# Designing a nanobody against a Comamonadaceae response regulator

Target, a response regulator from Comamonadaceae (possibly a single domain of it): SGERPYRILVVEDSFLVVTLLEEIFEGLGWLFVGPATRVVDALDLARTGDFDAALLDVNLNGEMSWEVARVLAERGVPFVFSTGYNMKTVLPADLSGTAVISKPFRISDVADKIRETIAIRRAGK

Starting nanobody: EVQLVESGGGLVQPGGSLRLSCTTSTSIFRIFVMGWYRQAPGKQRELVASILNSGRTRYADSMKGRFTISRDNARNTVFLEMNNLTTEDTAVYYCNALRLGEGGEVSFYWGQGTQVTVSS

Here is the predicted structure of the unmutated complex.
Amino acid sequence: SGERPYRILVVEDSFLVVTLLEEIFEGLGWLFVGPATRVVDALDLARTGDFDAALLDVNLNGEMSWEVARVLAERGVPFVFSTGYNMKTVLPADLSGTAVISKPFRISDVADKIRETIAIRRAGK
Amino acid sequence: EVQLVESGGGLVQPGGSLRLSCTTSTSIFRIFVMGWYRQAPGKQRELVASILNSGRTRYADSMKGRFTISRDNARNTVFLEMNNLTTEDTAVYYCNALRLGEGGEVSFYWGQGTQVTVSS
């Protein structure tokens, strides 16, 4: 309760999923950054934005979010991938250790995974 | 399984109006948010409007003032009222829903789409 609210970048092209995440973050006291619905916009935010972690949809309207993830990794910003229904996700080798949330997901799993990813990054400074 | 059925599309003259309907096969109270997207030929699908189960609405900036989303809970139906239509509004309009299941499981559904054509 003494921490400032987390700022979470959301890279997601489904507006209904964005709306759900906004409600989840509101209930948690977290700040919603974005959404970025295209890779080009997500890259702009990933390069310079102020946030504690990111939630990245793997497939943004046919474009993969790999470059966004690599920019965040270079900046030391923790992130979690989100994948679509019935999709096999083969992560590039350099991203193979990244946490992944598969759709369909549980609301509690999203928040818990983000918290875990932030905690791991902070412990490994 | 949730099915979404759109209706109300068709041909209309510039300046005209249309009302689109989307009916769900399940109780609308189990659906957290419903929305309308559209896709014109050669363009990416874009949000038009959405409405939460609470009744709170959101509109894409380009639709502000011309389109109204609403819901009729008794009929399990969401409406999109489109006014002052122009040829730029020609597209397939898709209904979309996000359902919260037991245990907070999130499920996502699309309708088949309904064609809106604005032409003289």

The site comprises the target's helical residues F15, L16, V17, T19, L20, E22, E23, I24, E26 and I107, and its loop residues S14, Y85, P104, F105 and R106. Numbering runs sequentially along each chain, without an antibody scheme.

All structures and binding changes here come from computation, with nothing measured in the lab. Each candidate makes swaps in the template, the best binder so far. We begin with the starting nanobody, which has no reliably modelled position on the target.

## 1. L98N/L100T

Q: Does L98N/L100T strengthen the binder's hold on the target?

A: No, predicted binding gets weaker. Two CDR3 leucines become polar, possibly removing useful hydrophobic surface. Neither version docks reliably, so contacts cannot explain the loss. The template stays.

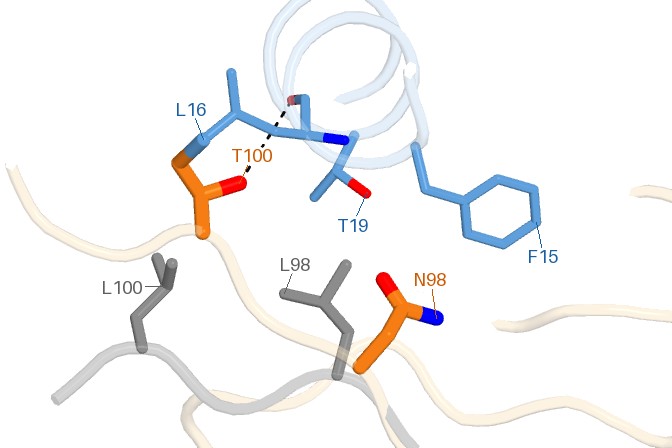
L98N/L100T near target F15, L16 and T19, with the old binder laid onto the new pose (old side chains gray, new ones orange, target residues blue). Here and below, any dashes link polar atoms that lie close in one sampled model; some don't hold up in repeat predictions, and the text doesn't count them.

## 2. F108E

Q: Should we worry that F108E might wreck binding?

A: No, the model suggests it leaves binding about the same. An aromatic ring in CDR3 becomes an acid, which finds no lasting partner on the target. We keep F108.

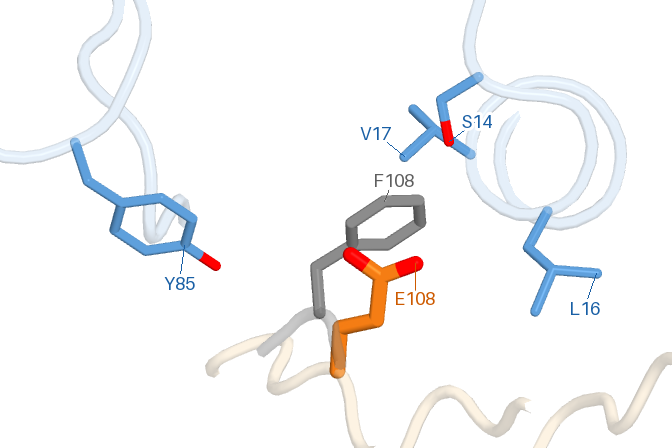
F108E with target S14, L16, V17 and Y85.

## 3. N96D

Q: How does the N96D variant bind compared with the template?

A: It is predicted to bind more tightly. The nanobody now settles into a defined position, with D96 of CDR3 against target L16. That contact does not explain why a negative charge helps. This candidate becomes the template.

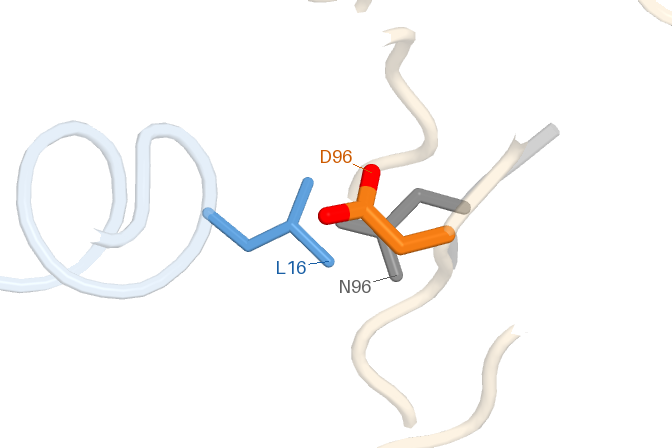
N96D beside target L16.

## 4. F32L/E105L

Q: With F32L/E105L, is binding increased, decreased or unchanged?

A: Essentially unchanged, by prediction. In CDR1, F32 lies against target L20 and E23, while the smaller leucine keeps only L20. In CDR3, E105 grazes target F105 and R106, whereas leucine rests on P104 and F105. Other contacts come and go, so gains may offset losses. Neither swap is kept.

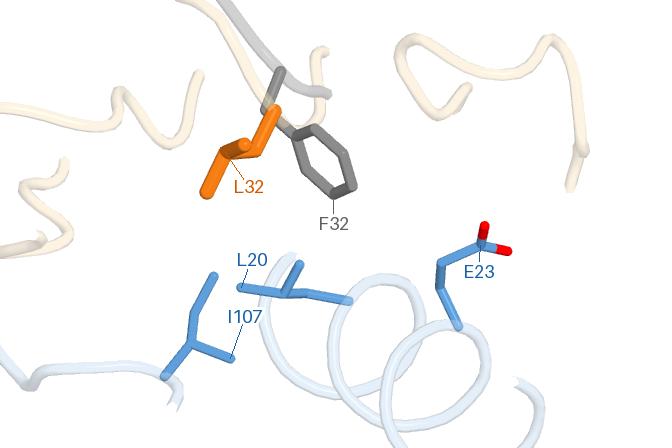
F32L with target L20, E23 and I107.

## 5. F32Y/S50R/S107Y

Q: What does F32Y/S50R/S107Y do to binding?

A: It greatly impairs predicted binding, and the defined pose disappears. In the template, F32 touches target L20 and E23, S50 in CDR2 touches F15 and hydrogen-bonds to T19, and S107 in CDR3 has no regular partner. All three grow, so this candidate cannot single out a cause. The template stands.

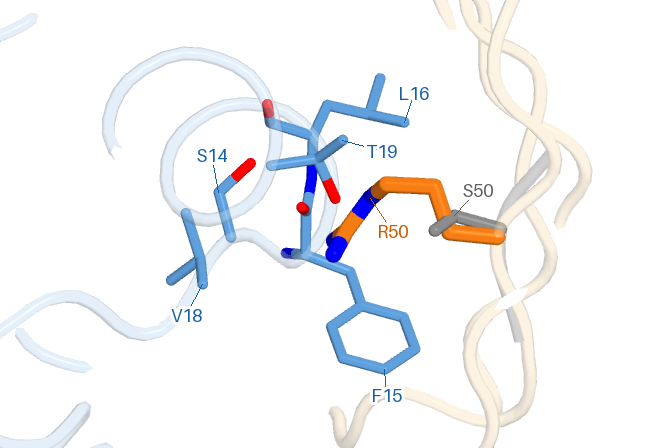
S50R near target F15, L16 and T19, with the variant laid onto the earlier design's pose.

## 6. S50R

Q: Does S50R alone tighten the hold?

A: No, computed binding is far weaker, with no dependable pose. A long, charged arginine probably cannot fit where serine nestles against target F15 and T19. This swap could account for the previous result by itself. We keep serine.

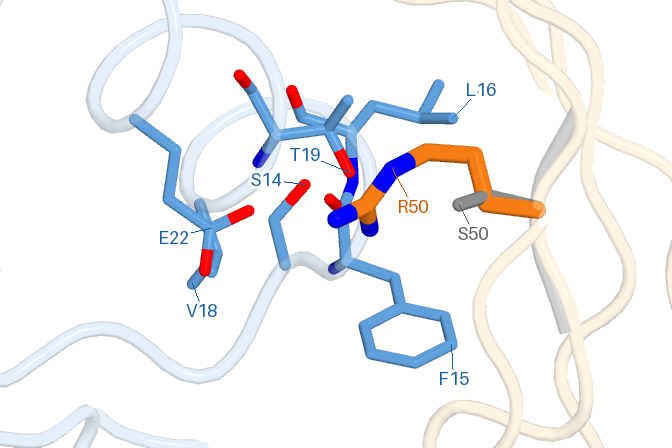
S50R near target F15, T19 and E22, with the variant laid onto the earlier design's pose.

## 7. D96M

Q: Is D96M a reason to worry?

A: Yes, binding is predicted to worsen sharply. Methionine might seem a natural neighbour for target L16, which D96 touches, yet the binder loses its placement. Hydrophobicity alone is apparently not enough here. D96 stays.

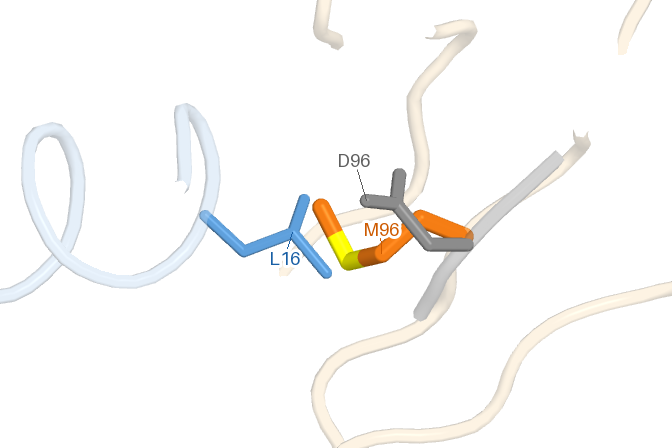
D96M beside target L16, with the variant laid onto the earlier design's pose.

## 8. F32Y/V33A/S50R

Q: How does F32Y/V33A/S50R compare with the template?

A: It is expected to bind much more weakly, and it does not dock reliably. Alanine trims V33, a CDR1 residue touching target L16 and T19. But S50R is damaging enough alone, so we learn little about either CDR1 swap. All three are dropped.

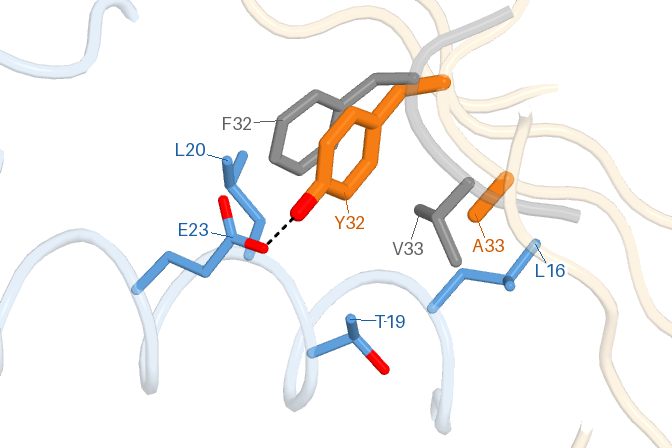
F32Y/V33A with target L16, T19, L20 and E23.

## 9. R58K/S107Y/F108E

Q: Does R58K/S107Y/F108E raise binding, lower it or leave it unchanged?

A: It raises predicted binding. In CDR2, K58 preserves arginine's salt bridge to target E22 but gives up F15. In CDR3, Y107 lays a ring on target P104, where serine had no steady contact. E108 trades phenylalanine's packing on V17 and K103 for hydrogen bonds to S14 and the Y85 backbone.

F108E made little difference on the starting nanobody, so its value may depend on context. The credit cannot be divided, and all three enter the template.

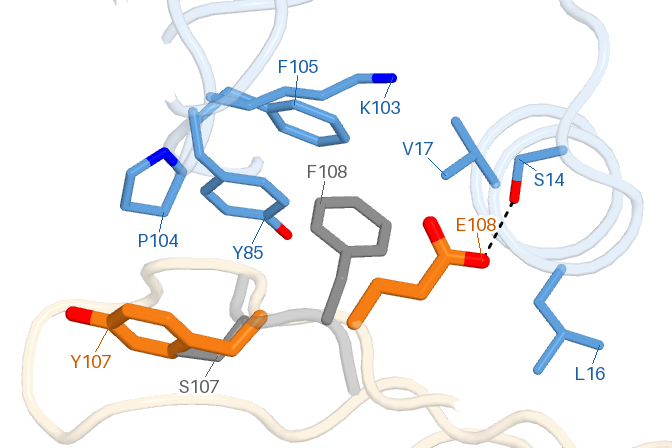
S107Y/F108E with target S14, V17, Y85, K103 and P104.

## 10. S50H

Q: What effect does S50H have?

A: It severely impairs modelled binding, leaving no settled pose. S50 now only brushes target L16 and T19, yet histidine fares as poorly as arginine did. Serine's value probably lies in being small. The template is unchanged.

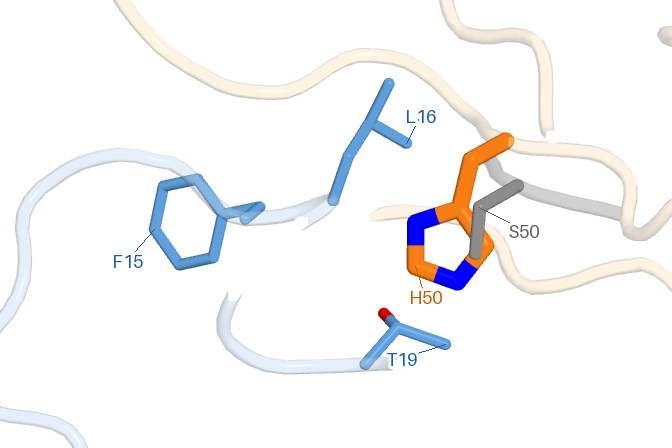
S50H with target F15, L16 and T19.

## 11. V33K

Q: Does V33K strengthen the grip?

A: No, predicted binding weakens. Lysine touches target L16 as valine does, but its neighbours shift. Binder F32 loses target L20, and binder L52 and R56 lose E23, despite new contacts at F15. The long, charged chain may unseat CDR1 and CDR2. We keep valine.

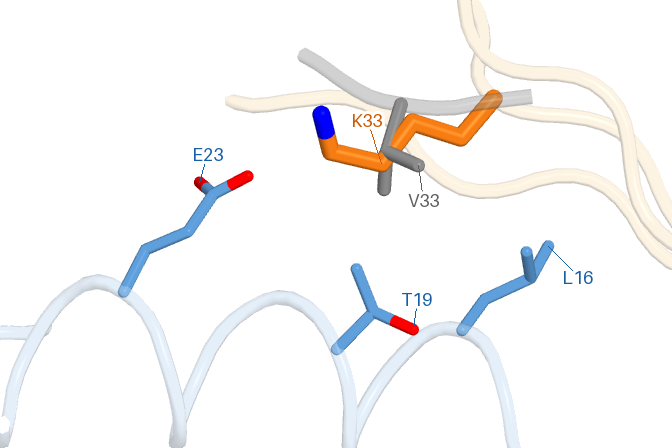
V33K with target L16, T19 and E23.

## 12. R56L/K58R/V106L

Q: Should R56L/K58R/V106L concern us?

A: Yes, binding is expected to fall steeply, and the pose is lost. Leucine cannot make the salt bridges from R56 in CDR2 to target E23 and E26. V106 in CDR3 fits against target L20, F105 and I107, with backbone hydrogen bonds to Y85 and F105, and a larger residue may disturb that fit. K58R restores an arginine that previously paired with E22, making it the least likely cause. None is kept.

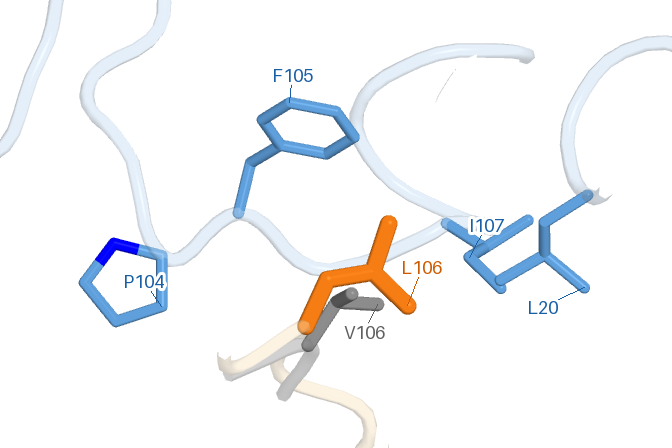
V106L with target L20, P104, F105 and I107.

## 13. L98I

Q: How does the L98I variant bind relative to the template?

A: Far more weakly, the model predicts, with no reliable placement. L98 sits against target L16, V17 and L20. Isoleucine is equally large and similarly hydrophobic but branches nearer the backbone, so shape seems to matter. Leucine stays.

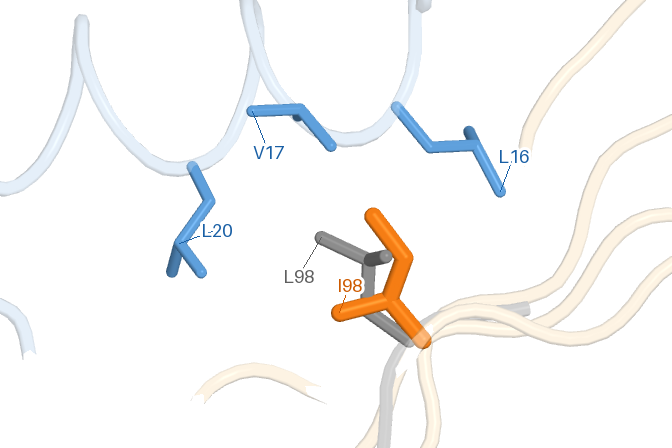
L98I with target L16, V17 and L20.

## 14. F32Y

Q: With F32Y alone, is binding increased, decreased or unchanged?

A: Increased, according to the prediction. Tyrosine retains target L20 but loses E23, and binder E105 loses its salt bridge to target R106, so the contacts do not explain the gain. Both earlier candidates containing F32Y also carried S50R, which could have masked a benefit. Y32 joins the template.

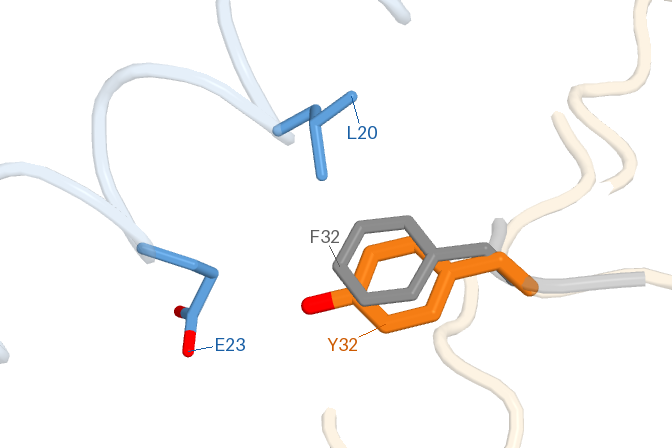
F32Y with target L20 and E23.

## 15. L52V/D96F

Q: What does L52V/D96F do to binding?

A: It enhances predicted binding. In CDR2, valine keeps leucine's contact with target E23. F96 extends aspartate's contact with L16 to include T19. Binder Y32 gains target E23 and I107, while V33 moves from L16 to E23. A rigid ring may suit position 96 better than flexible methionine, but the template has changed and L52V comes along too. Both swaps are kept.

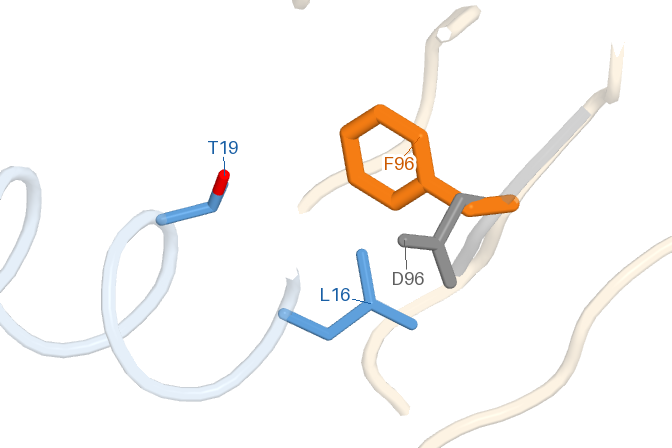
D96F with target L16 and T19, with the old binder laid onto the new pose.

## What this target wants

The best design carries F32Y/L52V/R58K/N96F/S107Y/F108E: EVQLVESGGGLVQPGGSLRLSCTTSTSIFRIYVMGWYRQAPGKQRELVASIVNSGRTKYADSMKGRFTISRDNARNTVFLEMNNLTTEDTAVYYCFALRLGEGGEVYEYWGQGTQVTVSS

It is predicted to bind far better than the start, with moderate confidence in the modelled interface.

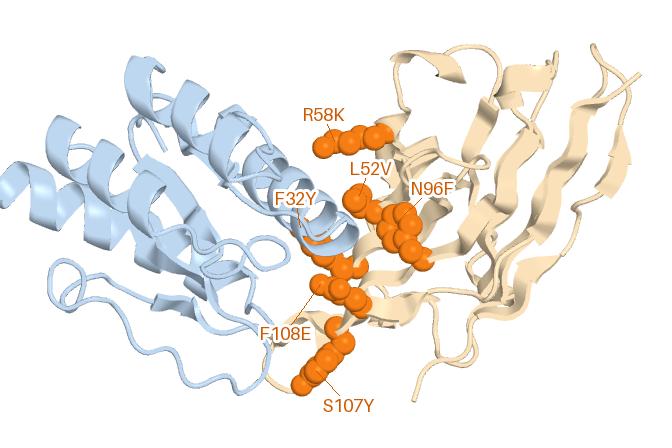
The final complex, with the target pale blue, the binder pale orange and side chains that differ from the start as orange spheres.

The predictions favor well-fitted hydrophobic side chains over the target's L16, T19, L20 and I107, supplied by the binder's Y32, F96, L98 and V106. Framework Y37 and W110 cover target F15 and L16. In CDR3, Y107 rests on target P104, while the backbone hydrogen-bonds to F105 and R106.

At the target's acidic edge, they favor positive residues at binder positions 56 and 58, both paired with E23 in the final model, beside compact valines at 33 and 52. Several of these choices were tested only in combination, and the framework residues not at all.

Above all, they favor keeping serine at binder position 50 and leucine at 98. They argue against bulk at 50, isoleucine at 98, lysine at 33, methionine at 96, and changing R56 and V106 to leucine together.